Biochemist: The target is a DUF2283 domain-containing protein from a Chloroflexota bacterium: MEPVKFERQFRTPSSEGYYVTQGDERIGRVDLHFASDVVYATLVVEVDVDEDDVQDIIEQVDEELVLSADVPREDFLVTVYRGKDLGFYSDDFFGEEEEEDEEDF

The starting antibody Fv, numbered sequentially along each chain, is: VH: EVQLVQSGAEVKKPGSSVKVSCKASGGSFSFSVVSWVRQAPGQGLEWMGGYYALDRQTNYAQKFQGRVTITADESTSTAYMELSSLRSEDTAVYYCARTGTTISEGDIKDIGGLVYWGQGTLVTVSS VL: DIQMTQSPSSLSASVGDRVTITCRASQSIRDYLNWYQQKPGKAPKLLIYDADKLLSGVPSRFSGSGSGTDFTLTISSLQPEDFATYYCQQDFKGTWTFGQGTKLEIK

Predicted complex (target, then binder):
Amino acid sequence: MEPVKFERQFRTPSSEGYYVTQGDERIGRVDLHFASDVVYATLVVEVDVDEDDVQDIIEQVDEELVLSADVPREDFLVTVYRGKDLGFYSDDFFGEEEEEDEEDF
Amino acid sequence: EVQLVQSGAEVKKPGSSVKVSCKASGGSFSFSVVSWVRQAPGQGLEWMGGYYALDRQTNYAQKFQGRVTITADESTSTAYMELSSLRSEDTAVYYCARTGTTISEGDIKDIGGLVYWGQGTLVTVSS
Amino acid sequence: DIQMTQSPSSLSASVGDRVTITCRASQSIRDYLNWYQQKPGKAPKLLIYDADKLLSGVPSRFSGSGSGTDFTLTISSLQPEDFATYYCQQDFKGTWTFGQGTKLEIK
């Protein structure tokens, strides 16, 4: 499959979340948790892919988002789902969702 | 448009504390990181600490650990920085600054850099 | 904390010159590297985020490159308004760090 791109949604000191895109299309997301010696990921694929495509995405996540960091990585644990994005929700959130589009500067 | 408006200049004596406020108008608070950055006269920029709004975690540069406290009041969109045990070398302009976020059709994307800056607050510490 | 070292500390160049400023991190920060411009008496202004992404409204003569530990800001054709001090800043993980700055003077 053609390489994907990662667009960061959020970050904390120990976690990152990304949209996964191919061309102009959103095809999934990946969330990463950086534990002491292990990186745990949840990958959601929102399009039809075969096992080879899933493996390619996992390898790309590992190379671009995990191995490129200077952090301990004794294992990379990935849980993969096929799913559909049903929306974004927050505890606070009519106020945050009321924020209008803010383009890159 | 996001604007960050800081409290006014202060003159302090050594050993005292200062608390600077930074009120945001416009923009989303929840996915931003609010940083406090200072600049002594003729010197470079120095990151003091930041508040990650998403998980409400506050982190400090090692140099300031134990002297700086950063807090936020989300109901008023106001961040605070308090620096204690002031010395003359703490004389500086103190900036608040925030990361940017793009929001489009249910997507939220982190820009990463400090897009929005307050006007700066001069704190002068003199004996 | 991750140390950021800029080079050079200052430089002089002429209008139209290609200018390169470098920044080195003490450990890998992936692409979590931002570049700022600051003019006297003003707050810093973000130019480049995530190492190579140009903020909207910033002139295309500015560009960034690098990943890991070594990063570069380039001004392809220096303009009179580019006279300023430039800072790199890493925002990897929980604590952040600025470089010491590079003062760009126009001959």

Structural biologist: All the structures and binding outcomes here are computed, and none has been measured.

Biochemist: What does the first round, heavy D55->T + light R30->L, do?

Structural biologist: Predicted binding is weaker. Heavy D55 rests against target T12, while light R30, in CDR-L1, forms a salt bridge with target E16 and hydrogen bonds to Y18 and the L65 backbone. Leucine can make none of those bonds, a plausible cause, but the variant cannot be placed reliably. The starting design remains the template.

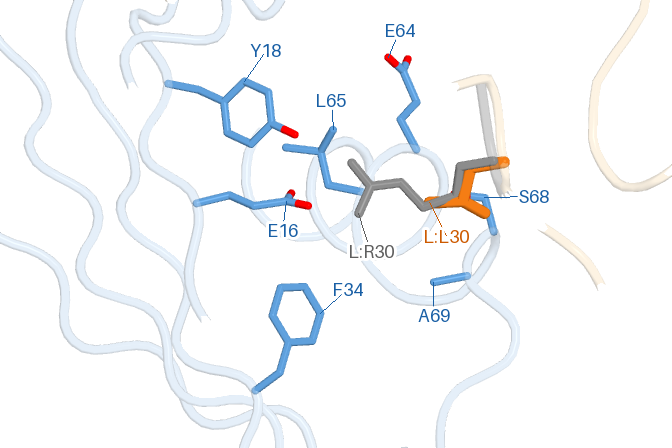
Light R30->L overlaid on the earlier pose near target E16, Y18 and L65, with the old side chain gray, the new orange and the target blue. Dashes in these pictures mark polar contacts in a single prediction; the text follows the consensus of the predictions, so the two can differ.

Biochemist: And heavy F31->P + heavy L54->I + light D50->S?

Structural biologist: Predicted affinity decreases, so the template stands. Heavy F31 lies against target F10 and F88, heavy L54 against F10, and light D50 pairs with target R8. The new pose is uncertain, though losing an aromatic ring or a salt bridge could each matter.

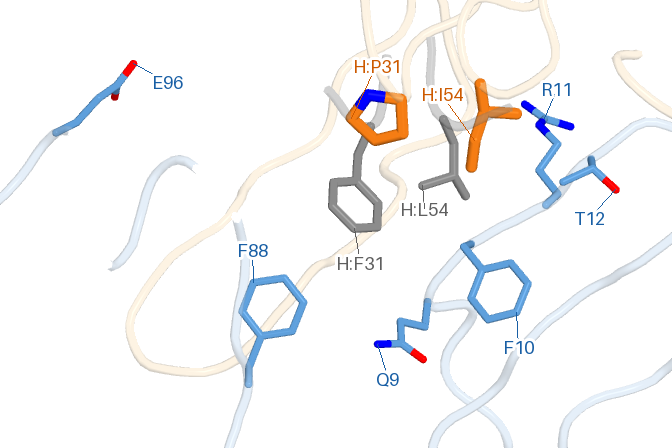
Heavy L54->I and F31->P near target F10, T12 and F88.

Biochemist: What about heavy T101->N, in CDR-H3?

Structural biologist: This design is more likely to bind, by the model, and becomes the template. Threonine only grazes target E102, and asparagine finds no lasting partner. Light F92 gains contact with target V71, so the benefit may be indirect.

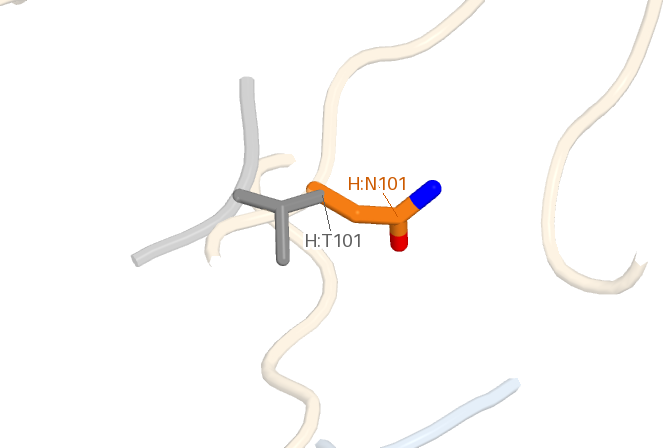
Heavy T101->N, with no target residue near enough to draw.

Biochemist: How does heavy K109->R + light K93->Q fare?

Structural biologist: Predicted affinity increases, and both are carried forward. Arginine keeps lysine's salt bridge to target E7 and its contact with Y19, and also lies against E7, perhaps helped by its broad guanidinium group. Light 93 remains peripheral, while light Y32 settles against target E16. Neither replacement can take sole credit.

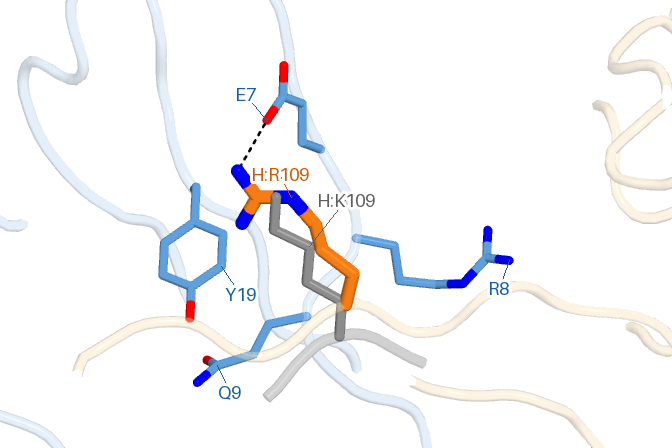
Heavy K109->R beside target E7 and Y19.

Biochemist: Next is heavy G106->Y + light G94->I.

Structural biologist: The model finds it far less likely to bind, and both glycines stay. Heavy G106 brushes target Y19 and F88, and light G94 brushes P13. With no dependable pose, I can only suggest that these CDR3 loops need glycine's flexibility or small size.

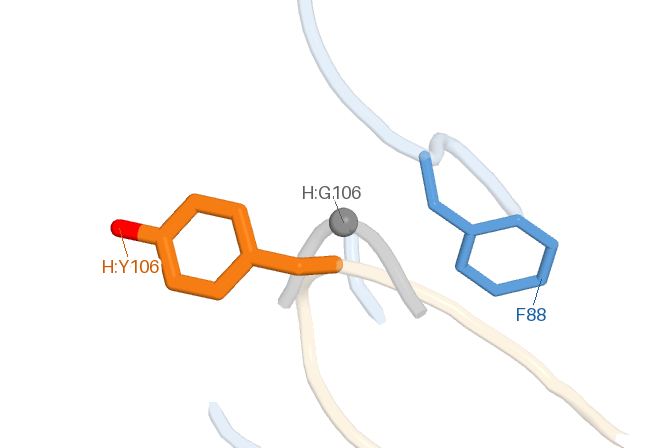
Heavy G106->Y near target F88.

Biochemist: What happens with heavy I111->A + light Y32->F?

Structural biologist: Predicted binding weakens, and neither is kept. Without its hydroxyl, light 32 loses hydrogen bonds to target E16 and Y18, retaining only R8. Alanine gives up heavy I111's faint contact with R8. Light-chain contacts with target A69, D70 and V71 also fall away.

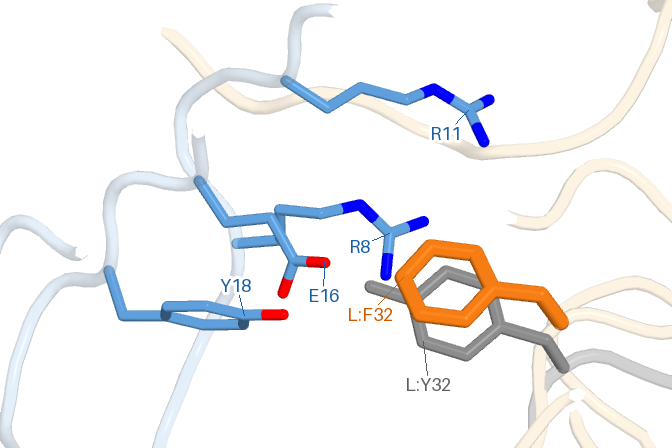
Light Y32->F among target R8, E16 and Y18.

Biochemist: And heavy S30->D + light Y32->F?

Structural biologist: Predicted binding is stronger, making this the template. The hydrogen bonds disappear again, but the ring now lies against both target R8 and E16. Heavy 30 goes from skimming target D92 to no stable contact, while heavy G112 gains a backbone hydrogen bond to target R11. The hydroxyl appears dispensable, so the previous setback may reflect heavy I111->A.

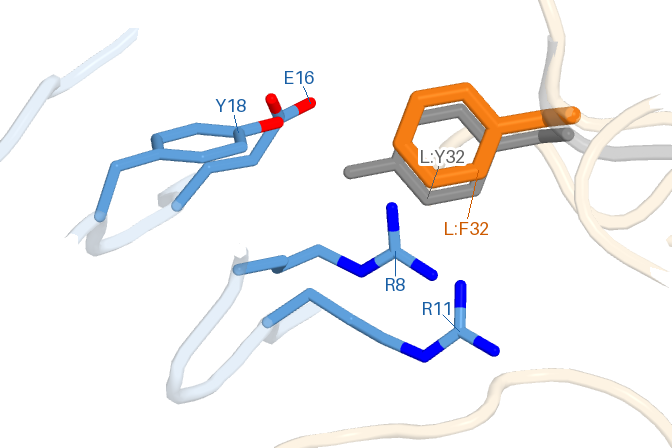
Light Y32->F beside target R8, R11 and E16.

Biochemist: What comes of heavy I103->L + heavy D110->V?

Structural biologist: Predicted affinity drops sharply, leaving the template unchanged. Heavy D110 forms salt bridges with target R8 and R11 and backbone hydrogen bonds with R8 and Q9. Valine keeps only the Q9 bond and leans on Q9 and F10. Heavy 103 moves from target E100 to F88. Removing the acid between two arginines is the likelier cause.

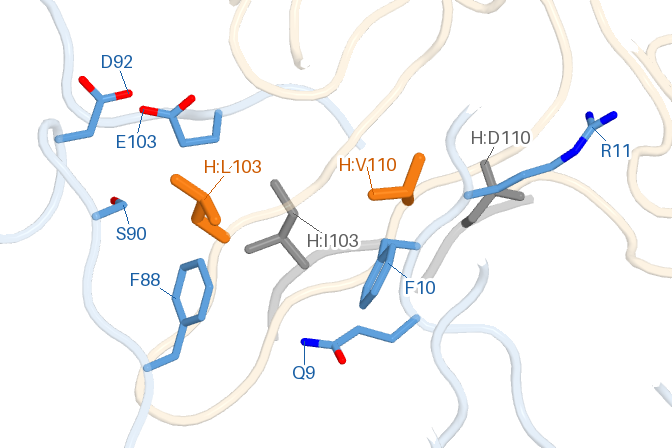
Heavy D110->V and I103->L near target Q9, F10, R11 and F88.

Biochemist: How about heavy Y52->N + light F92->S?

Structural biologist: Binding is predicted to be much weaker, so both are dropped. Heavy Y52 covers target T12 and P13, and light F92 covers A69 and V71. The small polar substitutes lose those contacts, the pose shifts, and heavy L54 leaves target F10 and T12. These patches probably need larger nonpolar surfaces against them.

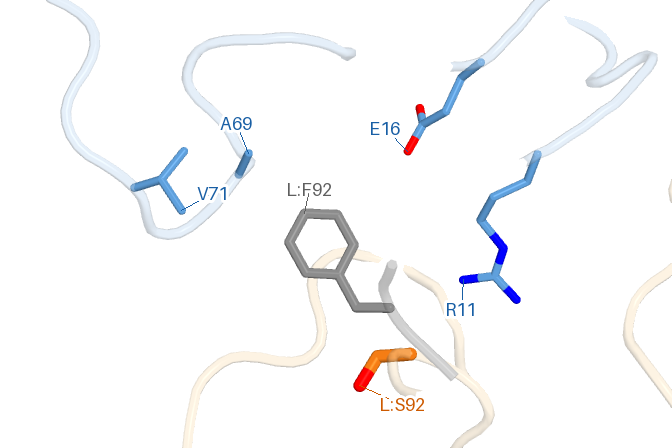
Light F92->S near target R11, A69 and V71.

Biochemist: Then heavy N101->Y + light Q93->L?

Structural biologist: That design is much less likely to bind, by the model, and is set aside. Heavy 101 stays at the fringe of the target's acidic tail. Leucine fits against target P13, S14 and F34, where glutamine made only glancing contacts, but heavy G112 loses its bond to R11. The contacts do not explain so large a decline.

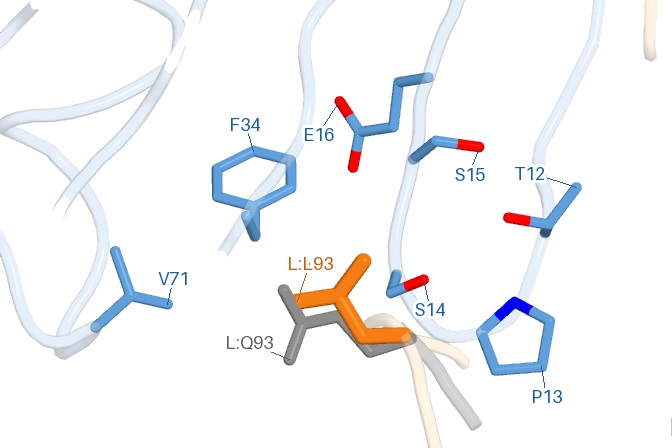
Light Q93->L beside target P13, S14 and F34.

Biochemist: What does heavy N59->D + heavy Y116->W + light R30->H give?

Structural biologist: A decrease in predicted affinity, so the template holds. Heavy 59 loses a faint contact with target P13, and tryptophan rests more fully on target F105. The pose shifts, with histidine meeting target F6 and E64 instead of arginine's partners E16, Y18 and L65. Being shorter and mostly neutral, it probably cannot sustain that network.

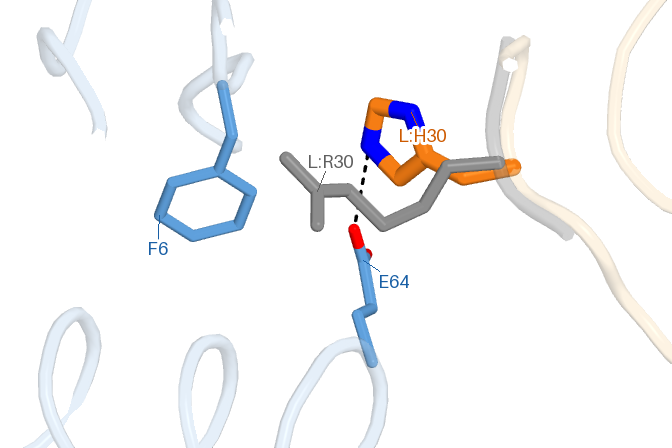
Light R30->H near target F6 and E64, with the old binder overlaid on the new pose.

Biochemist: And heavy Y52->F + heavy L54->I + heavy D107->Q?

Structural biologist: Predicted affinity rises, and all three enter the template. Phenylalanine still covers target T12 and P13, and isoleucine still meets F10 and T12. Glutamine trades a salt bridge with target R26 for contact with Y19, so that bridge seems optional. The source of the gain is unclear, but isoleucine's success here points to its companions in round two.

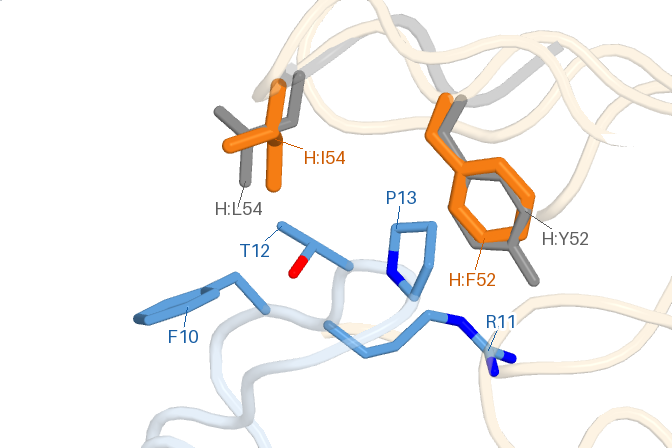
Heavy L54->I and Y52->F against target F10, T12 and P13.

Biochemist: What follows from heavy D30->S + heavy F52->Y + heavy L114->F?

Structural biologist: Weaker predicted binding, so none is adopted. Tyrosine keeps target P13 but loses T12, and heavy R109 sits less snugly against target E7. Serine removes a like-charge pairing with target D92, which ought to help, and heavy 114 has no consistent target contact either way. The cause remains unresolved.

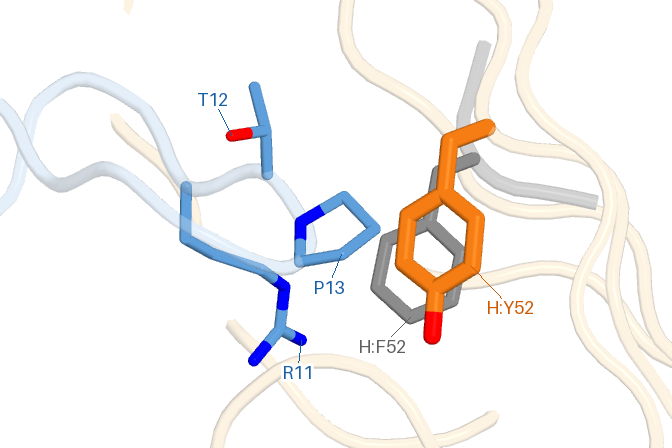
Heavy F52->Y beside target R11, T12 and P13.

Biochemist: How does heavy I108->E + heavy D110->Y turn out?

Structural biologist: By the model, it is far less likely to bind, and the template stays. Heavy I108 nestles against target F88 and F105, an unwelcoming place for a charge, and tyrosine cannot reproduce D110's salt bridges to target R8 and R11. Both explanations are inferences, as no trustworthy pose emerges.

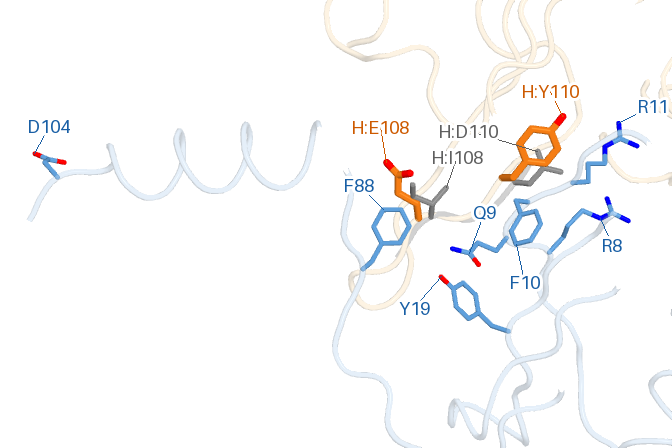
Heavy D110->Y and I108->E near target R8, R11, Y19 and F88.

Biochemist: And heavy F52->I + light S28->N?

Structural biologist: Predicted affinity falls steeply, and neither is retained. Heavy F52 offers a flat ring to target T12 and P13, while light S28 hydrogen bonds with target S68 and D70 and touches A69. Branched isoleucine or bulkier asparagine may fit poorly, though the new pose is too uncertain to tell.

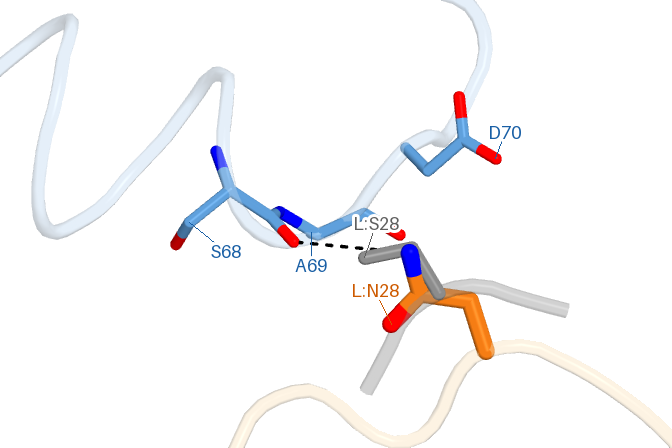
Light S28->N beside target S68, A69 and D70.

Biochemist: Which design is best overall?

Structural biologist: The template from round twelve, with a confidently modelled interface and far stronger predicted binding than the start. It carries heavy S30->D + Y52->F + L54->I + T101->N + D107->Q + K109->R and light Y32->F + K93->Q.

Its sequence is: VH: EVQLVQSGAEVKKPGSSVKVSCKASGGSFDFSVVSWVRQAPGQGLEWMGGYFAIDRQTNYAQKFQGRVTITADESTSTAYMELSSLRSEDTAVYYCARTGNTISEGQIRDIGGLVYWGQGTLVTVSS VL: DIQMTQSPSSLSASVGDRVTITCRASQSIRDFLNWYQQKPGKAPKLLIYDADKLLSGVPSRFSGSGSGTDFTLTISSLQPEDFATYYCQQDFQGTWTFGQGTKLEIK

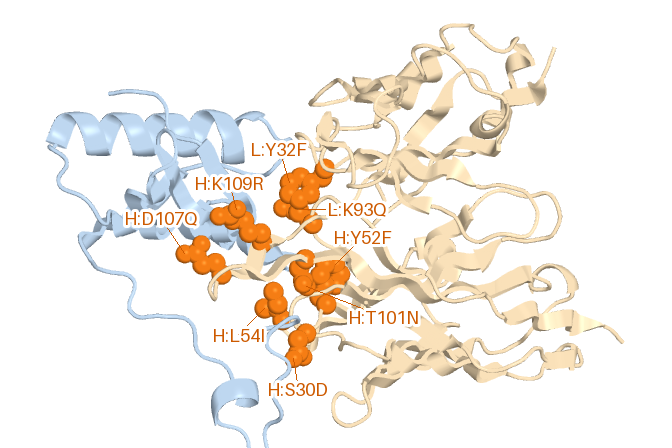
The whole final complex, with the target pale blue, the binder pale orange and side chains differing from the start as orange spheres.

Biochemist: What does this target want from a binder?

Structural biologist: The predictions favor matching charges along its exposed strands: aspartates at heavy 110, light 50 and light 91 for target R8 and R11, arginine at heavy 109 for E7, and arginine at light 30 for E16 and Y18. Backbone hydrogen bonds from heavy 110 to target R8 and Q9 complete that core.

Around it, they favor nonpolar cover: heavy F31 and I108 for target F88 and F105, an aromatic ring at heavy 52 for T12 and P13, heavy I54 for F10, and light F92 for A69 and V71. Light 32 can be a plain phenyl ring against target R8 and E16.

They argue against removing the charge at heavy 110 or light 30, putting polar residues in those nonpolar positions, or enlarging heavy G106, light G94 or light S28. Most replacements come in groups, however, so these individual preferences remain inferences.